# A minibinder for a molybdopterin-binding domain

The target is an oxidoreductase molybdopterin-binding domain-containing protein from Actinomycetes.

Target sequence: MRHPATVRLHGHLDRPAELTVGQLRDLPSHRVEVTFDCRTEGEQRHGYEGPTLWDVLCAAGPRVDLAARKPRLKFLLAVTGSDGHRAVVSWAEIDPDFGGQRILLATSMDGAPLDESGPQLVVPADHCGARYVSGVTAVWLGPVPGPEPAGAEAVGAEAVGAEGVASGRVPTGPPAAEPAGAARR

Starting binder: QYSRRRFRRQRRRLLRRLRRLRRSGAPNTPASAFLLNAFRNFLRRYGEEDDEETEEAARALAA

The site combines a nonpolar patch on the target, including Leu19, Leu27, Pro28 and Ala59, with the acidic Asp26 and Asp55. The binder's first helix runs past target Asp26, while its second covers the patch. All structures and outcomes here are model predictions, untested by experiment.

## p.Phe34Ile

This edit is predicted to be advantageous. In the binder's second helix, Phe34 touches target Leu9, Leu19, Leu27, Val56, Ala59 and Ala60. Isoleucine keeps Leu19 and both alanines and adds target Ala17. Despite its shorter reach, the compact side chain may seat the helix more comfortably. The mutant becomes the current lead.

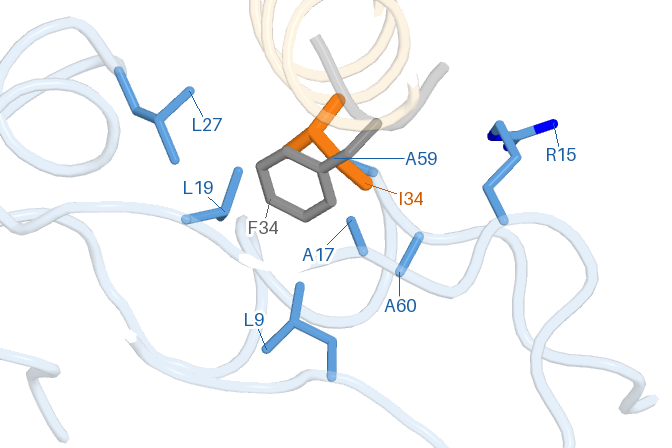
p.Phe34Ile near target Leu19, Ala59 and Ala60, with the old side chain gray, the new one orange and target residues blue. Here and below, any dashes link polar atoms that lie close in one sampled model; the description keeps to bonds found in a majority of the models.

## p.Gln1Ser

The mutant scores level with the current lead, which stays. Neither polar side chain at the binder's N-terminus keeps a lasting hold on the target.

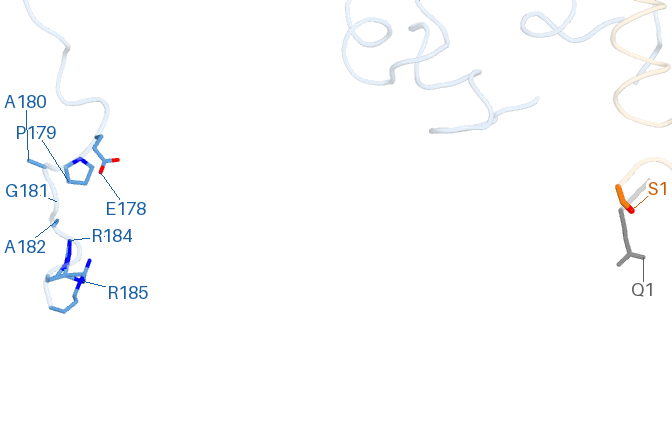
p.Gln1Ser with target Glu178, Pro179 and Arg184.

## p.Ile34Trp

Tryptophan is predicted to bind worse and is dropped. It touches more of the target than isoleucine, adding Gln23, Leu24, Leu27 and Val56, with a hydrogen bond to the Val56 backbone. However, binder Leu35 leaves target Asp26. The bulky ring may disturb how the helix sits, so extra contacts need not mean a better fit.

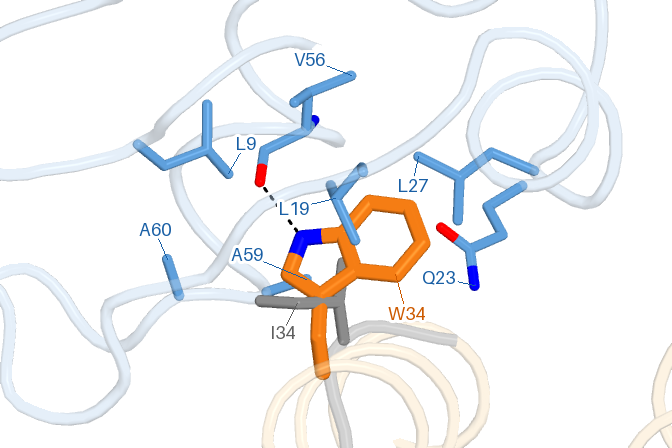
p.Ile34Trp among target Leu19, Gln23, Leu27 and Val56.

## p.Ile34Thr

This edit is predicted to be severely damaging, and isoleucine stays. The model can no longer place the binder reliably. Threonine is branched like isoleucine but smaller and polar, and probably covers target Leu19, Ala59 and Ala60 poorly.

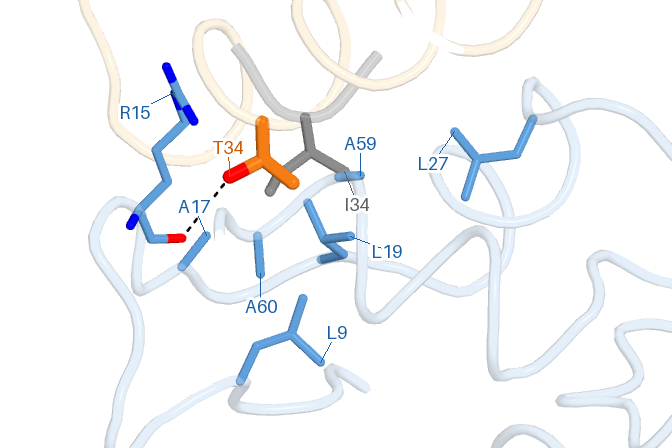
p.Ile34Thr with target Leu19, Ala59 and Ala60.

## p.Ala33Leu + p.Asn37Leu

The pair scores far below the current lead and is discarded. Binder Ala33 only grazes target Arg15, while Asn37 lies against target Arg15 and Ala59. With two leucines, no dependable arrangement emerges. Crowding or loss of the polar amide could be responsible.

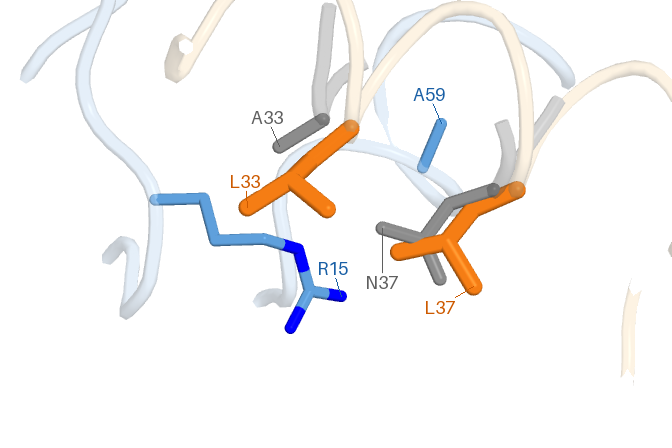
p.Ala33Leu + p.Asn37Leu beside target Arg15 and Ala59.

## p.Gln1Glu + p.Tyr2Leu + p.Arg45Tyr

Predicted binding is much worse, so none of these edits is kept. Binder Tyr2 rests against target His30, and Arg45 forms a salt bridge with target Asp55. Their replacements make no persistent contact, and position 1 remains unengaged. The three effects cannot be separated.

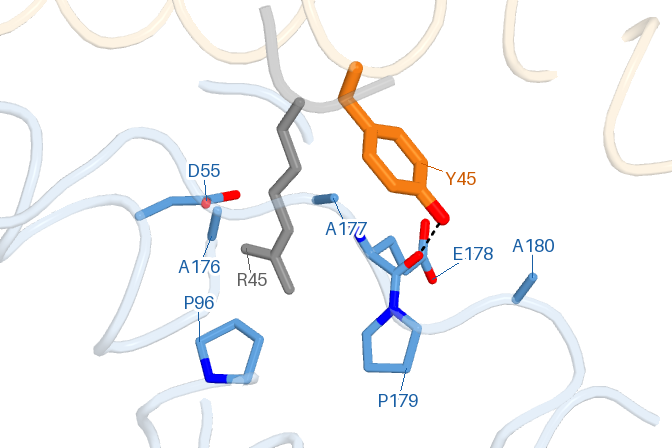
p.Arg45Tyr with target Asp55 and Pro96.

## p.Tyr2Phe + p.Ala31Phe

This mutant scores above the current lead and replaces it. Binder Phe2 keeps the contact with target His30 without a hydroxyl. In the second helix, Ala31 only brushes the target, whereas Phe31 lies across its Leu19, Gln23 and Asp26. Covering that surface plausibly helps, although the gain belongs to the pair.

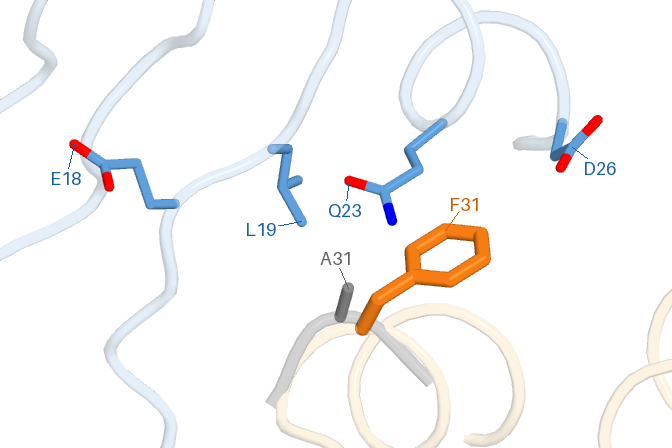
p.Ala31Phe against target Leu19, Gln23 and Asp26.

## p.Arg6Glu + p.Leu14Met + p.Glu52Ala

Together these edits are predicted to be advantageous, and all are carried forward. In the first helix, replacing Arg6 removes a positive charge near target Arg31, possibly easing repulsion, though Glu6 finds no regular partner. Binder Met14 retains leucine's contact with target Pro28 but loses Leu27. Position 52, in the third helix, stays clear of the target. Binder Phe2 also gains target Pro28 and Ser29.

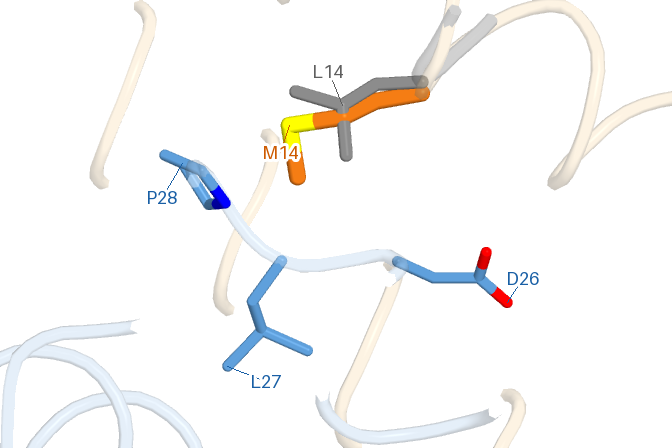
p.Leu14Met beside target Asp26, Leu27 and Pro28.

## p.Arg13Met + p.Phe31Tyr + p.Leu35Ile

The combination is predicted to bind worse and is set aside. Binder Arg13 donates hydrogen bonds to the backbone of target Arg25 and Leu27, which methionine's side chain cannot do. Tyr31 gains a hydrogen bond to target Asp26 and Ile35 adds target Leu27, but binder Phe2 and Met14 both leave target Pro28. The losses may outweigh the gains.

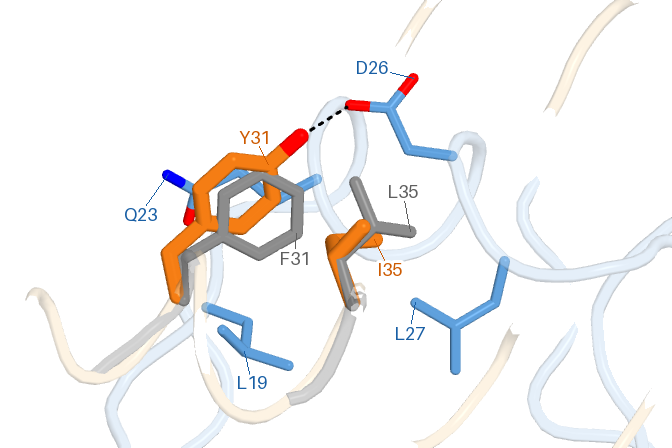
p.Phe31Tyr + p.Leu35Ile with target Leu19, Gln23, Asp26 and Leu27.

## p.Phe31Asp

Aspartate is predicted to be damaging, so phenylalanine remains. Of the ring's three target partners, only Gln23 is retained. The short acidic side chain leaves target Leu19 and may be repelled by target Asp26.

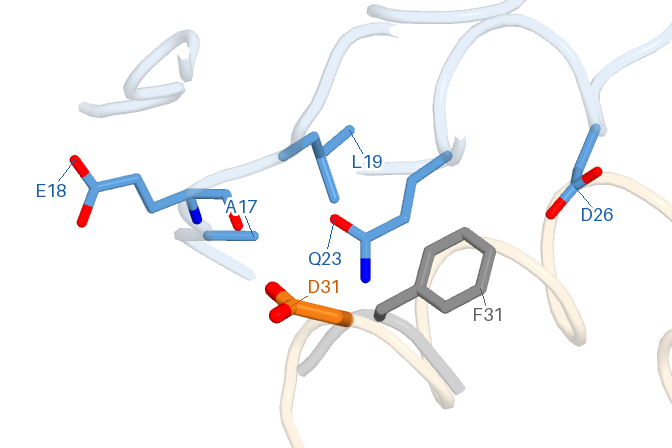
p.Phe31Asp near target Leu19, Gln23 and Asp26.

## p.Leu15Ala + p.Pro27Thr + p.Thr54Ala

The mutant is predicted to bind better and becomes the current lead. None of these positions, in the first helix, a loop and the third helix, engages the target before or after. Elsewhere, binder Tyr46 gains hydrogen bonds to target His30 and Asp55, while a few other contacts lapse. The edited residues' own contacts do not explain the result, which may reflect a shift in the binder's shape.

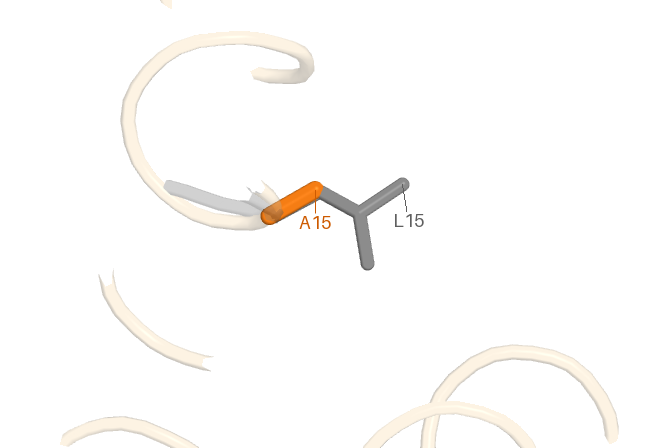
p.Leu15Ala, with no target residue close enough to be drawn.

## p.Arg17Tyr + p.Ala33Val + p.Asn37Leu

These edits are predicted to be highly damaging and are rejected. The binder's placement becomes uncertain. Tyrosine cannot replace Arg17's salt bridge to target Asp26, nor leucine Asn37's hydrogen bonds to the backbone of target Cys58 and Ala59. Both mutants carrying Leu37 score far below their leads, but both also enlarge Ala33, so the cause remains open.

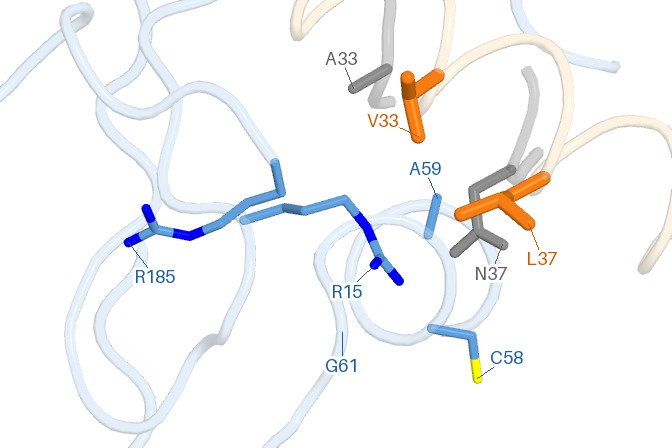
p.Ala33Val + p.Asn37Leu with target Arg15, Cys58 and Ala59.

## p.Ala38Met + p.Arg45Met

This pair scores below the current lead and is not retained. Binder Ala38 only skims the surface, while Met38 presses against target Leu27, Pro28, Asp55 and Ala59. Met45 gives up the salt bridge to target Asp55, and binder Gln10 and Tyr46 lose hydrogen bonds to target Ser29 and His30. The extra bulk at position 38 may nudge the helices out of place.

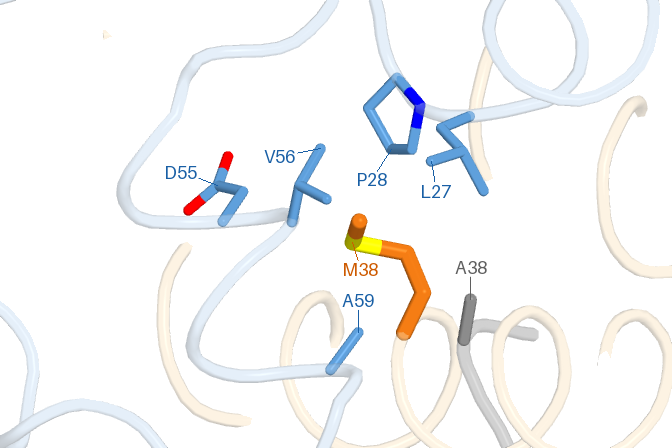
p.Ala38Met among target Leu27, Pro28, Asp55 and Ala59.

## p.Gln1Asn

The edit is predicted to be tolerated, without displacing the current lead. Binder Gln1 has only a glancing contact with target Arg102, and the shorter asparagine has no stable partner.

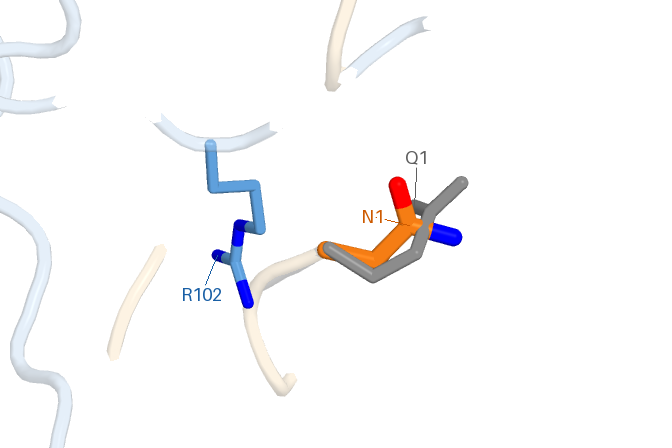
p.Gln1Asn with target Arg102.

## p.Arg45Asn

The mutant scores about the same as the current lead, which stands. Asparagine merely brushes target Asp55, so the salt bridge appears dispensable here. The poorer results with tyrosine or methionine may therefore stem from their accompanying edits or from those particular side chains.

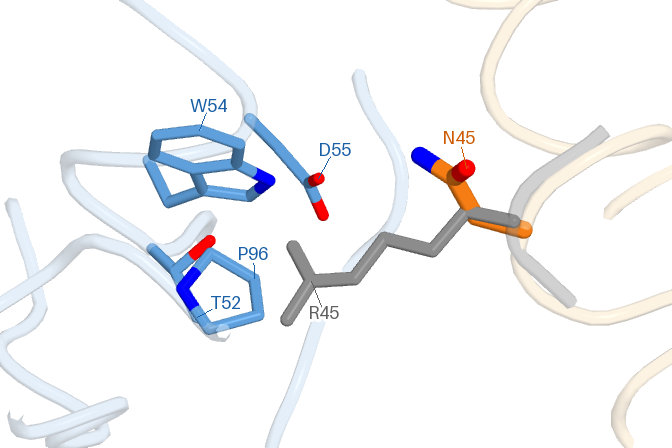
p.Arg45Asn near target Trp54 and Asp55.

## The resulting design

The best design combines p.Tyr2Phe + p.Arg6Glu + p.Leu14Met + p.Leu15Ala + p.Pro27Thr + p.Ala31Phe + p.Phe34Ile + p.Glu52Ala + p.Thr54Ala. It scores far above the starting binder, and its interface is modelled with confidence.

Final binder: QFSRREFRRQRRRMARRLRRLRRSGATNTPFSAILLNAFRNFLRRYGEEDDAEAEEAARALAA

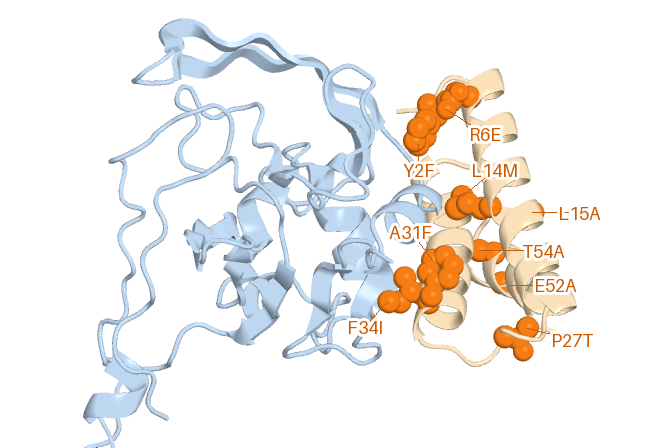
The final complex, with the target pale blue, the binder pale orange and side chains changed from the start as orange spheres.

## What this target wants

The predictions favor a medium-sized nonpolar side chain at binder position 34, against target Leu19 and Ala59: isoleucine outperforms both larger rings and polar threonine. Position 31 prefers phenylalanine to aspartate over target Leu19, Gln23 and Asp26.

Evidence from combined edits also favors an aromatic ring at binder position 2 beside target His30, and keeping binder Arg13, Arg17 and Asn37 for their bonds to the target backbone and Asp26. Binder Met14 and Phe42 cover target Pro28, while Tyr46 bonds to target His30 and Asp55. Binder position 1 accepts serine or asparagine, and position 45 accepts asparagine.

The predictions argue against an acid at binder position 31 and, more tentatively, against nonpolar bulk at 33, 37 and 38, even where it adds contacts.